# Editing a nanobody against a Brevibacillus DUF192 protein

The target is a DUF192 domain-containing protein from Brevibacillus, or possibly one domain of it.

Target sequence: MKIWNATKNRMIAQQAKCADTSVTRMLGLLGRSTLPEGQALIINPCKAVHTWFMRFSIDCLFVDQHGEIVHLMEELQPWRYTPFIKRAAYVIELPAHTIRNTQTEIGDRLEITS

Starting nanobody: QVQLVESGGGLVQAGGSLRLSCAASGFTEGIILMRWYRQAPGKEREWVAAIYVRSGSTYYADSVKGRFTISRDNAKNTVYLQMNSLKPEDTAVYYCNVLVREGEYDTDTYWGQGTQVTVSA

The two are predicted to dock like this:
């Protein structure tokens, strides 16, 4: 799957995977030493995440059912958790600095394609 | 009380121009961006244009790029859509939309009632 920022006309991720089962959502990025540039994990459904047991920081996008970014967090450190984001339908976990490098902002509209 | 009031819609011949406006009032939190959407009969509502309040940056759907210009009056919390070179395919109800910050972590959106634009061949 690819994630496109349709508002900014920028690629967010070229190789995204979806965690949409109880097991895959729980596993997340567990056991990894990094998340490579161009990769992403989509956690669906999801309104909050934590980075317990992670070994690297990530960027997070909180996205509503229409593909709008309703909250974002840059460089979420290991052993943290996010607030519960009321409007979020799913969360996208990205390599650190992806938000800054793509100029992604709250209110941007995302498109996910195969 | 939050209010969005659109105006400027109407009937115009193909190739003509219209200017829509949307006045926003009653917001207690800051507006993040102001947008225009449209919905043609039998179609889904689609995004048309956006302006980010802090940066002033503007963005457009491909179908209107080069023909439509979104702008904003900072003093009045009013957003405009200048529509040039109108086509029959632009016929739709046009909706104003604002995204506002709602507390520390949340946002909310508000919609106007819409204004009709009809472009005759």
């Amino acid at each position: 799957m690819k994630i496109w920022n349709a508002t900014k006309n920028r690629m967010i991720a070229q190789q995204a995977k979806c965690a949409d089962t109880s097991v895959t959502r729980m596993l997340g990025l567990l056991g990894r030493s990094t998340l490579p540039e161009g990769q992403a994990l989509i956690i669906n459904p999801c309104k909050a995440v934590h980075t317990w047991f992670m070994r690297f920081s990530i960027d997070c996008l909180f996205v509503d059912q229409h593909g709008e970014i309703v909250h974002l967090m840059e460089e979420l450190q290991p052993w943290r958790y996010t607030p519960f984001i009321k409007r979020a339908a799913y969360v996208i976990e990205l390599p650190a600095h992806t938000i800054r490098n793509t100029q992604t902002e709250i209110g941007d509209r995302l498109e996910i394609t195969s | 009380q939050v209010q969005l009031v659109e105006s400027g819609g109407g009937l115009v011949q193909a190739g003509g121009s219209l200017r829509l406006s949307c006045a926003a009032s009653g917001f207690t939190e800051g507006i993040i961006l102001m947008r225009w959407y449209r919905q043609a009969p039998g179609k889904e509502r689609e995004w048309v244009a956006a302006i980010y309040v802090r940066s002033g940056s503007t963005y457009y759907a491909d179908s209107v790029k080069g023909r439509f210009t979104i702008s904003r009056d900072n003093a009045k919390n009013t957003v405009y859509l200048q529509m040039n070179s109108l086509k029959p395919e632009d016929t739709a109800v046009y909706y104003c939309n604002v995204l506002v910050r709602e507390g520390e972590y949340d946002t909310d959106t508000y919609w106007g009632q819409g204004t009709q634009v009809t472009v005759s061949a």

The target's site spans strand residues, including Glu68, Val70, His71, Gly107 and Asp108, and loop residues, including Thr7, Lys8, Pro83, Ile85, Lys86, Arg87, Glu105 and Ile106. Each chain is numbered sequentially, without an antibody scheme.

All structures and binding outcomes here are predictions, untested by experiment. Each mutant is built on the best design so far, the baseline, and compared with it.

## Ile32Leu/Asp106Arg

The binder's Ile32, in CDR1, grazes target Ile106, while its Asp106, in CDR3, rests against target Lys86 and hydrogen-bonds to that residue's backbone. Is Ile32Leu/Asp106Arg predicted to bind worse than the baseline?

No, they are comparable, and the baseline stays. Leu32 keeps the glancing touch, Arg106 has no lasting partner, and binder Tyr52 picks up target Lys8. The Lys86 contact seems dispensable here.

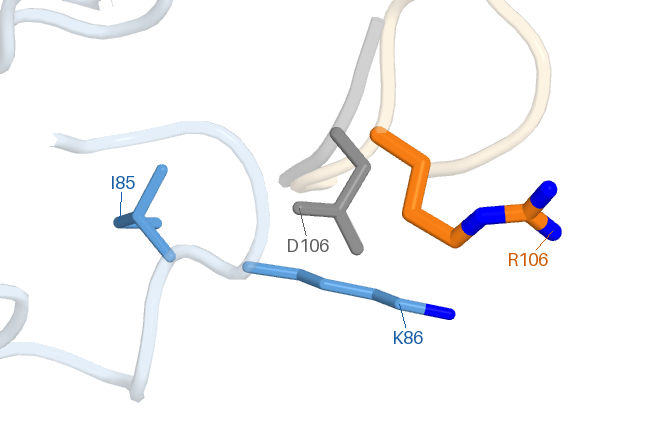
Asp106Arg, with the old side chain in gray, the new one in orange, and target Ile85 and Lys86 in blue. Dashes in these pictures mark polar contacts in a single prediction; the text counts only contacts that most of the models share.

## Glu29Phe/Tyr105Phe

Binder Glu29, in CDR1, makes no stable contact, while Tyr105, in CDR3, lies against target Pro83. Would Glu29Phe/Tyr105Phe lose grip on the target?

No, its modelled grip stays about the same, and neither edit is kept. Phe29 remains unengaged, and Phe105 meets target His71 and Pro83, suggesting that the ring can manage without its hydroxyl.

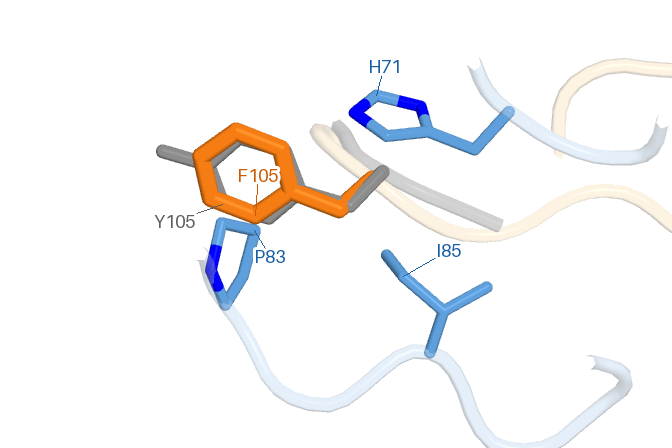
Tyr105Phe beside target His71, Pro83 and Ile85.

## Arg35His/Asp106Tyr

Binder Arg35, in CDR1, forms a salt bridge with target Glu68, and Asp106 holds target Lys86. Does Arg35His/Asp106Tyr gain or lose affinity?

It loses a great deal of predicted affinity and has no reliable bound arrangement. Histidine, shorter and mostly neutral, probably cannot sustain the bridge, though Tyr106 may share the blame.

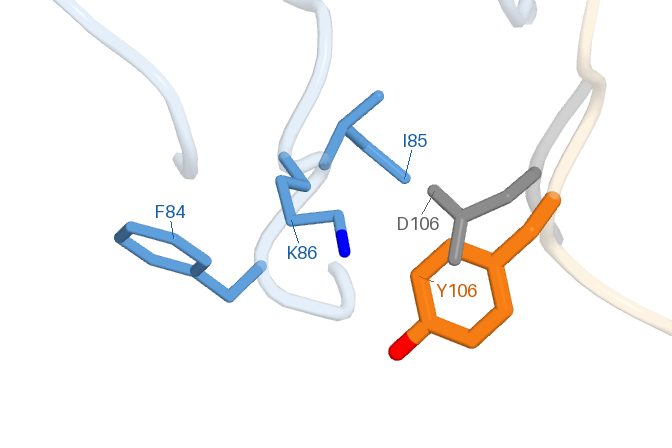
Asp106Tyr beside target Phe84, Ile85 and Lys86.

## Glu29Ser/Tyr105Gly

This mutant changes the binder's unengaged Glu29 and its Tyr105, which covers target Pro83. Is Glu29Ser/Tyr105Gly a worse binder than the baseline?

Yes, it is predicted to be worse. The Gly105 backbone hydrogen-bonds to target His71, but that probably cannot repay the missing ring and a floppier loop.

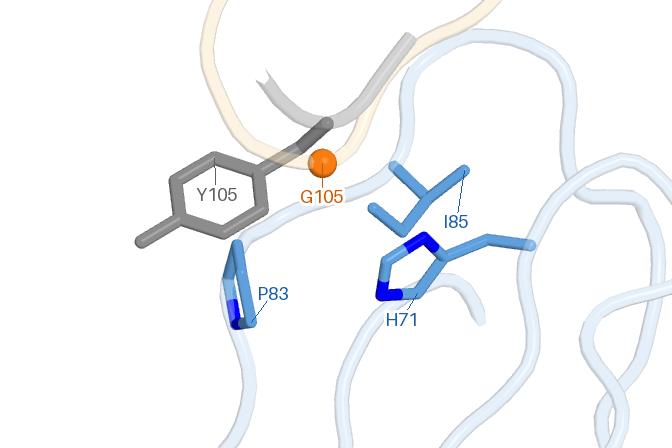
Tyr105Gly with target His71, Pro83 and Ile85.

## Tyr52Pro/Thr109Ile

Binder Tyr52, in CDR2, leans on target Glu105 and hydrogen-bonds to target Asp108. Thr109, in CDR3, skims target Glu68 and Arg87. Would Tyr52Pro/Thr109Ile loosen the nanobody's hold?

Yes, the computed hold loosens sharply, leaving no convincing placement. Proline lacks the aromatic ring and hydroxyl and may distort CDR2, although the two edits cannot be separated.

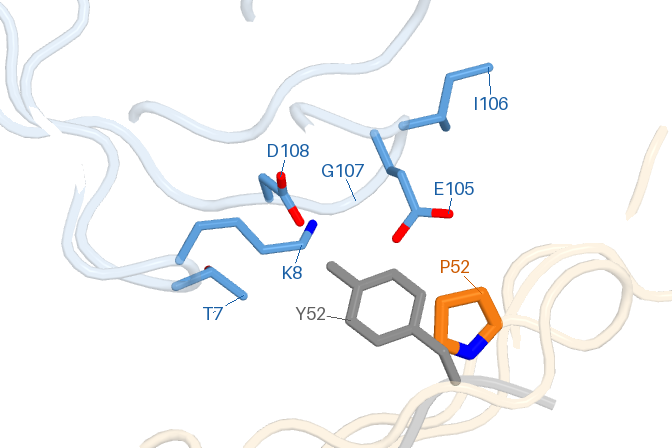
Tyr52Pro near target Thr7, Lys8, Glu105 and Asp108.

## Asp108Glu/Thr109Asn

The binder's own Asp108, in CDR3, only brushes target Arg87, and its Thr109 sits just within reach of target Glu68 and Arg87. Does Asp108Glu/Thr109Asn gain or lose affinity?

It gains predicted affinity and becomes the baseline. Glu108 still only brushes Arg87, but Asn109 hydrogen-bonds to Glu68. Binder Arg35 adds a bond to the backbone of target Gly107, and Tyr105 reaches target Ile85. The new amide bond is a plausible cause, though neither edit is tested alone.

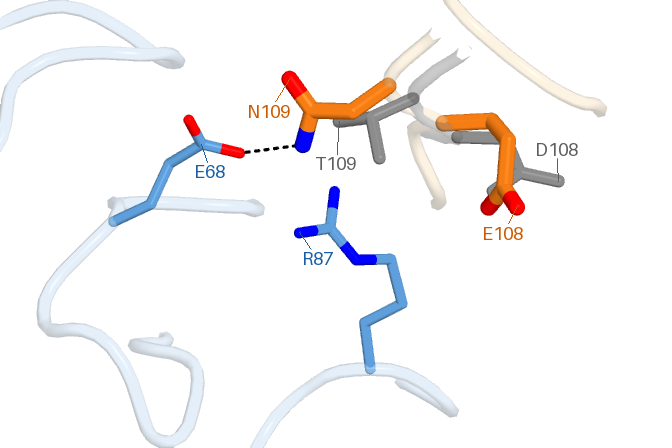
Thr109Asn and Asp108Glu with target Glu68 and Arg87.

## Thr107Val

Binder Thr107, in CDR3, hydrogen-bonds to target Arg87 through both backbone and side chain. Does Thr107Val bind worse than the baseline?

No, it is predicted to bind better, and it is carried forward. Valine swaps the hydroxyl for a methyl group and nestles against target Val70 and Arg87. This spot apparently rewards compact nonpolar contact more than hydrogen bonding.

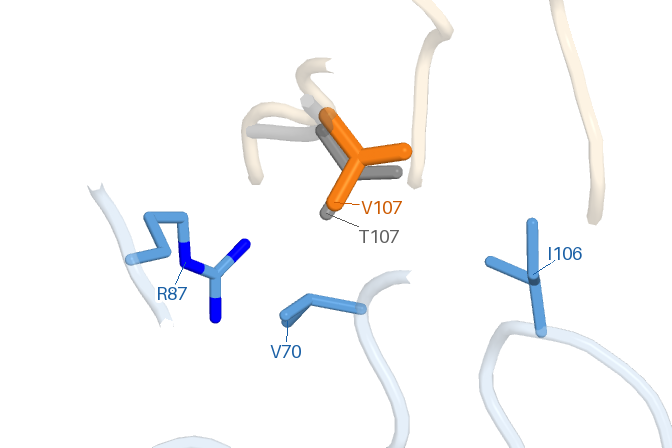
Thr107Val among target Val70, Arg87 and Ile106.

## Leu33Ile/Tyr52Leu

Binder Leu33, in CDR1, sits on target Gly107, while Tyr52 engages target Glu105 and Asp108. Would Leu33Ile/Tyr52Leu lose grip?

Yes, its predicted grip is far looser, with no dependable binding geometry. Leucine cannot reproduce tyrosine's side-chain hydrogen bond, and isoleucine's different branching may also matter.

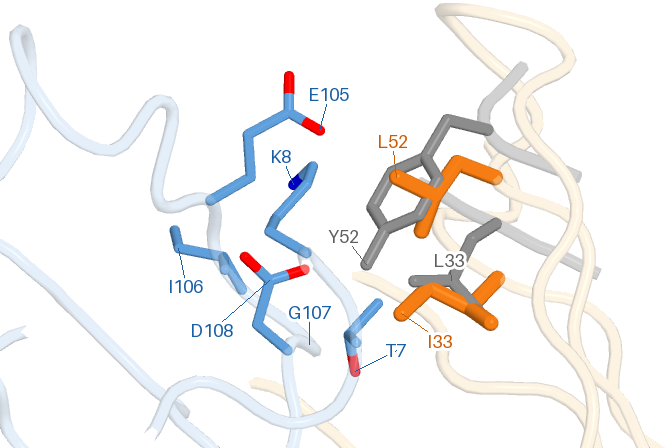
Tyr52Leu and Leu33Ile near target Glu105, Gly107 and Asp108.

## Tyr105Phe

Binder Tyr105 now lies across target Pro83 and Ile85. Does Tyr105Phe alone gain or lose affinity?

Neither: predicted affinity is about unchanged, so tyrosine stays. Phenylalanine keeps both contacts, implying that the hydroxyl adds little on this nonpolar patch.

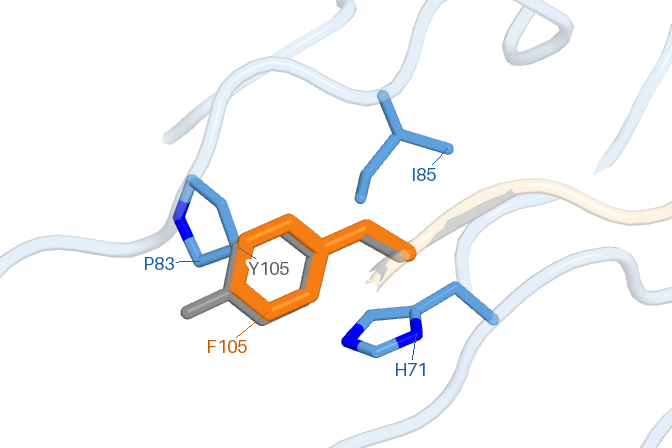
Tyr105Phe with target His71, Pro83 and Ile85.

## Glu29Ser

Binder Glu29 still has no regular partner on the target. Is Glu29Ser worse at binding than the baseline?

No, the two are modelled as comparable, and glutamate stays. Serine finds no partner either, so the earlier loss with Glu29Ser/Tyr105Gly probably comes from the glycine.

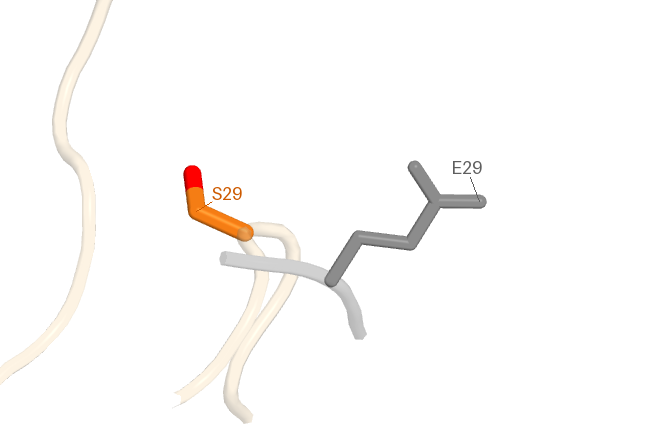
Glu29Ser, with the old binder laid onto the new pose and no target residue near enough to draw.

## Glu29Ser/Tyr105Phe

Here the binder's free Glu29 changes together with Tyr105, its contact with target Pro83 and Ile85. Would Glu29Ser/Tyr105Phe lose grip?

No, the expected grip is much the same, and the baseline stands. Ser29 stays free and Phe105 keeps both partners, consistent with two independent, neutral edits.

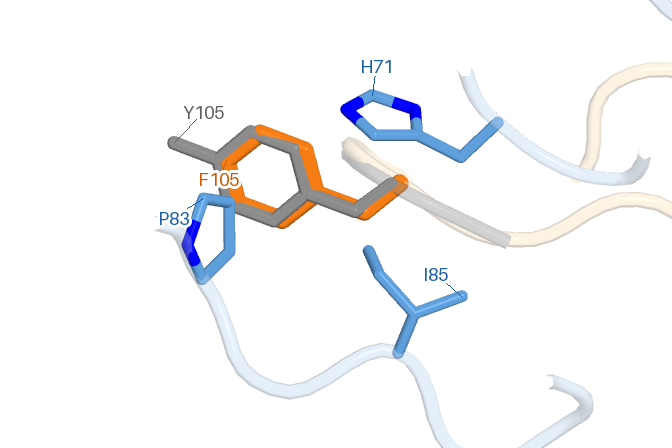
Tyr105Phe in the double mutant, near target His71, Pro83 and Ile85.

## Asp106Tyr/Val107Leu

Binder Asp106 rests on target Lys86, and Val107 on target Val70 and Arg87. Does Asp106Tyr/Val107Leu gain or lose affinity?

It loses predicted affinity. Tyr106 makes no persistent contact, while Leu107 keeps Val70 and bonds to Arg87 through its own backbone. Binder Tyr105 gains target His71, but Leu99 leaves target Ile106. The larger side chains may displace CDR3.

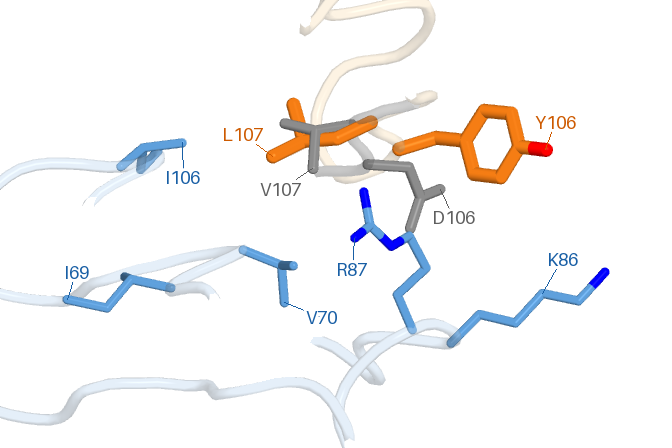
Val107Leu and Asp106Tyr near target Val70, Lys86, Arg87 and Ile106.

## Leu99Asp

Binder Leu99, in CDR3, presses against target Ile106. Is Leu99Asp a worse binder than the baseline?

Yes, it is predicted to be far worse. Aspartate gives up that nonpolar contact and sits near target Glu68, where like charges probably repel. Binder Val107 loses target Val70, and Asn109 loses its bond to Glu68. A new contact between binder Tyr52 and target Thr7, and a salt bridge between binder Glu108 and target Lys86, do not compensate.

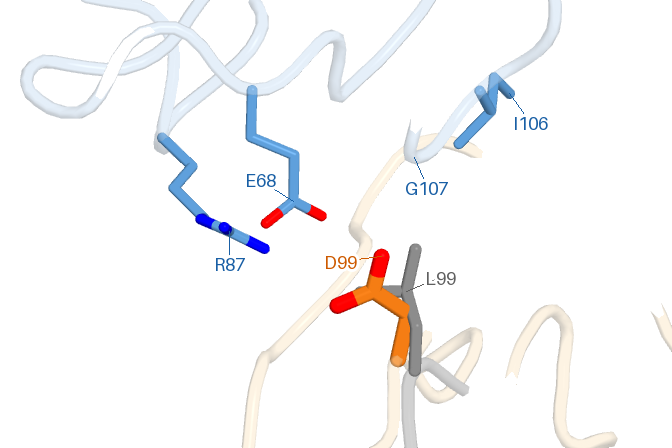
Leu99Asp among target Glu68, Arg87, Ile106 and Gly107.

## Arg35Tyr/Tyr105Trp

Binder Arg35 holds target Glu68 and the Gly107 backbone, while Tyr105 covers target Pro83 and Ile85. Would Arg35Tyr/Tyr105Trp weaken the grip?

Yes, the modelled grip weakens greatly, and no trustworthy complex emerges. Losing the salt bridge is a likely cause, though tryptophan's bulk could contribute.

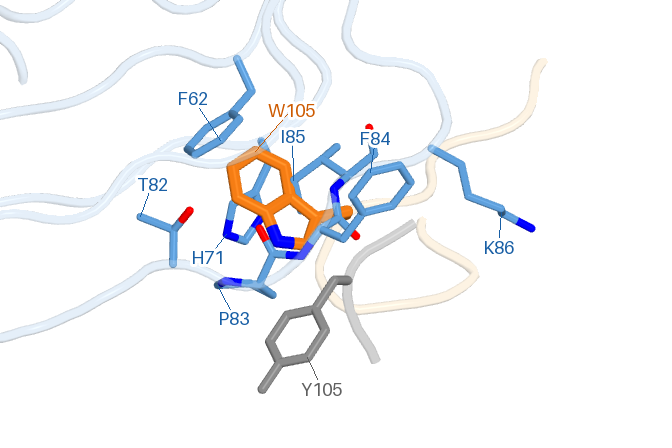
Tyr105Trp, with the mutant laid onto the earlier design's pose, near target His71, Pro83 and Ile85.

## Val107Met/Glu108Trp

Binder Val107 fits against target Val70 and Arg87, and Glu108 just reaches the latter. Does Val107Met/Glu108Trp gain or lose affinity?

Predicted affinity falls steeply, and the nanobody's position becomes uncertain. Two bigger neighbors may crowd the loop, but there are no reliable contacts to confirm this.

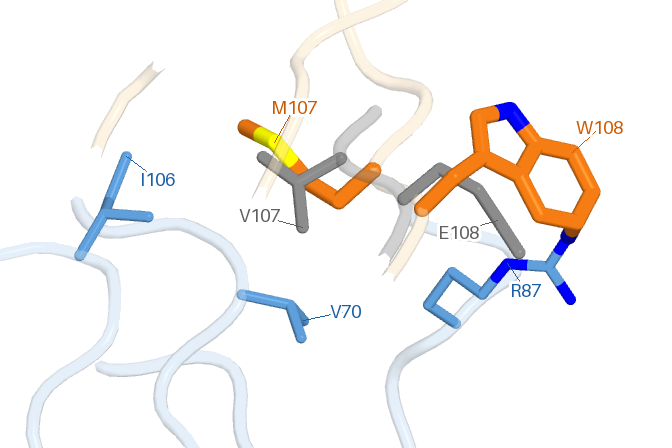
Val107Met and Glu108Trp with target Val70, Arg87 and Ile106.

## Leu99Ile/Tyr105Met

Binder Leu99 meets target Ile106, and Tyr105 meets target Pro83 and Ile85. Does Leu99Ile/Tyr105Met bind worse than the baseline?

Yes, far worse in the prediction, which settles on no clear binding mode. Both replacements are hydrophobic, so shape presumably matters at one or both positions.

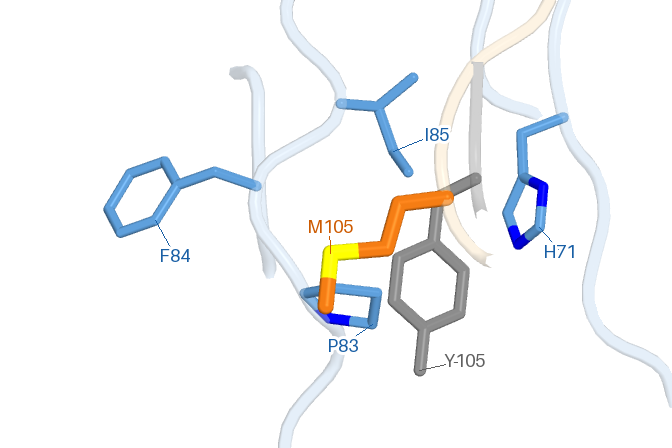
Tyr105Met beside target His71, Pro83, Phe84 and Ile85.

## Leu33Val/Asn109Thr

Binder Leu33 lies on target Gly107, and Asn109 hydrogen-bonds to target Glu68. Would Leu33Val/Asn109Thr lose grip?

No, its predicted grip tightens, making it the baseline. Val33 only grazes Gly107, and the restored Thr109 hydrogen-bonds to target Arg87. Binder Tyr52 gains target Thr7 and a bond to the backbone of target Asp108. A smaller residue 33 may let CDR2 settle closer, but the credit belongs to the pair.

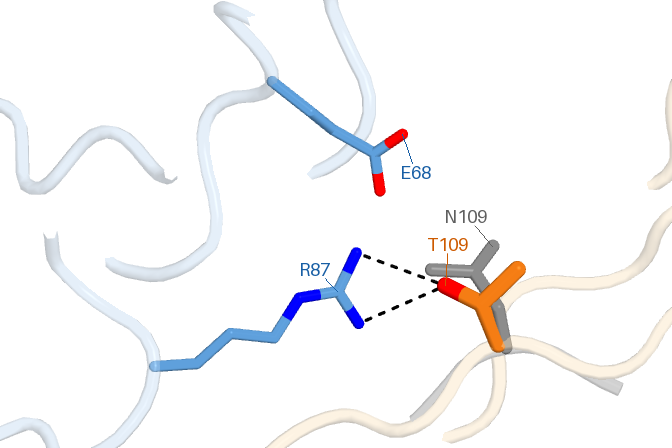
Asn109Thr with target Glu68 and Arg87.

## Arg35Phe/Tyr52Thr

Binder Arg35 bonds to target Glu68 and Gly107, while Tyr52 engages target Thr7, Glu105 and Asp108. Does Arg35Phe/Tyr52Thr gain or lose affinity?

It loses heavily in computed affinity and cannot be placed with confidence. Phenylalanine offers no charge and threonine has little reach, so both sets of contacts probably fail.

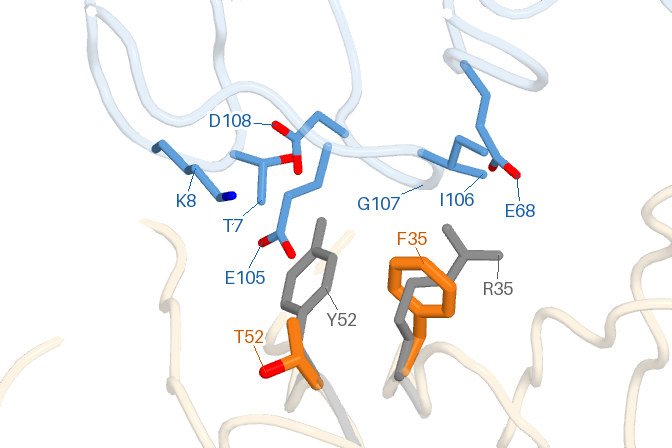
Tyr52Thr and Arg35Phe, with the mutant laid onto the earlier design's pose, near target Thr7, Glu68, Glu105 and Asp108.

## Tyr52Trp/Thr109Ser

Binder Tyr52 touches target Thr7 and Glu105 and bonds to the side chain and backbone of target Asp108. Thr109 bonds to target Arg87. Is Tyr52Trp/Thr109Ser worse at binding than the baseline?

Yes, it is predicted to be worse. Trp52 spreads over target Thr7, Glu105, Gly107 and Asp108 and bonds to the Ile106 backbone, but the bonds to Asp108 vanish. Ser109 scarcely reaches Arg87, which now bonds to the backbone of binder Val107, and binder Tyr59 loses target Thr7. Broader contact apparently cannot replace what is lost.

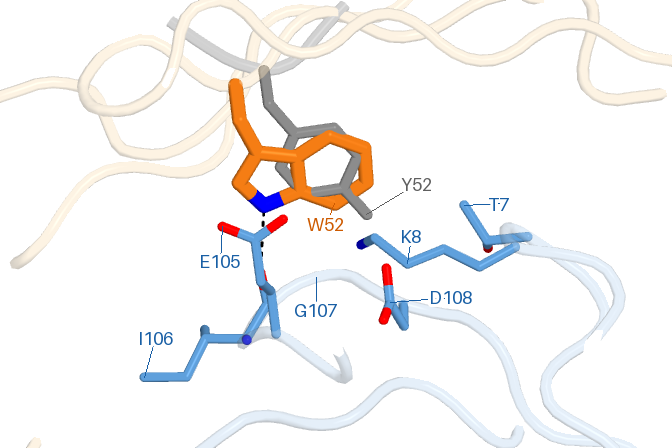
Tyr52Trp near target Thr7, Glu105, Ile106, Gly107 and Asp108.

## What the target wants

The best design is the Leu33Val/Asn109Thr mutant. It differs from the start by Leu33Val/Thr107Val/Asp108Glu, since position 109 returns to threonine. It is predicted to bind far better than the start, with a confidently modelled interface.

Final nanobody: QVQLVESGGGLVQAGGSLRLSCAASGFTEGIIVMRWYRQAPGKEREWVAAIYVRSGSTYYADSVKGRFTISRDNAKNTVYLQMNSLKPEDTAVYYCNVLVREGEYDVETYWGQGTQVTVSA

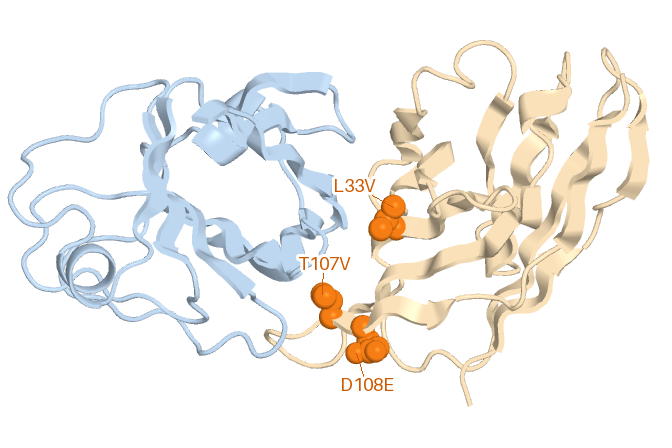
The final complex, with the target in pale blue, the binder in pale orange and side chains that differ from the start as orange spheres.

The predictions favor two polar anchors on the binder: Arg35, paired with target Glu68 and the Gly107 backbone, and Tyr52, bonded to target Asp108. Every mutant replacing either fares worse, though each carries a second edit. Binder Tyr59 rests on target Thr7 and Lys8, and framework Trp47 on Thr7, but neither is varied.

In CDR3, they favor fitted nonpolar side chains: leucine at 99 against target Ile106, tyrosine or phenylalanine at 105 over target Pro83, and valine at 107 against target Val70 and Arg87. Threonine at 109, bonding to Arg87, does well alongside valine at 33, while position 29 appears tolerant.

They argue against a negative charge at binder position 99, near target Glu68, and, less certainly because the edits come in pairs, against removing the ring at 105 or adding bulk at 107.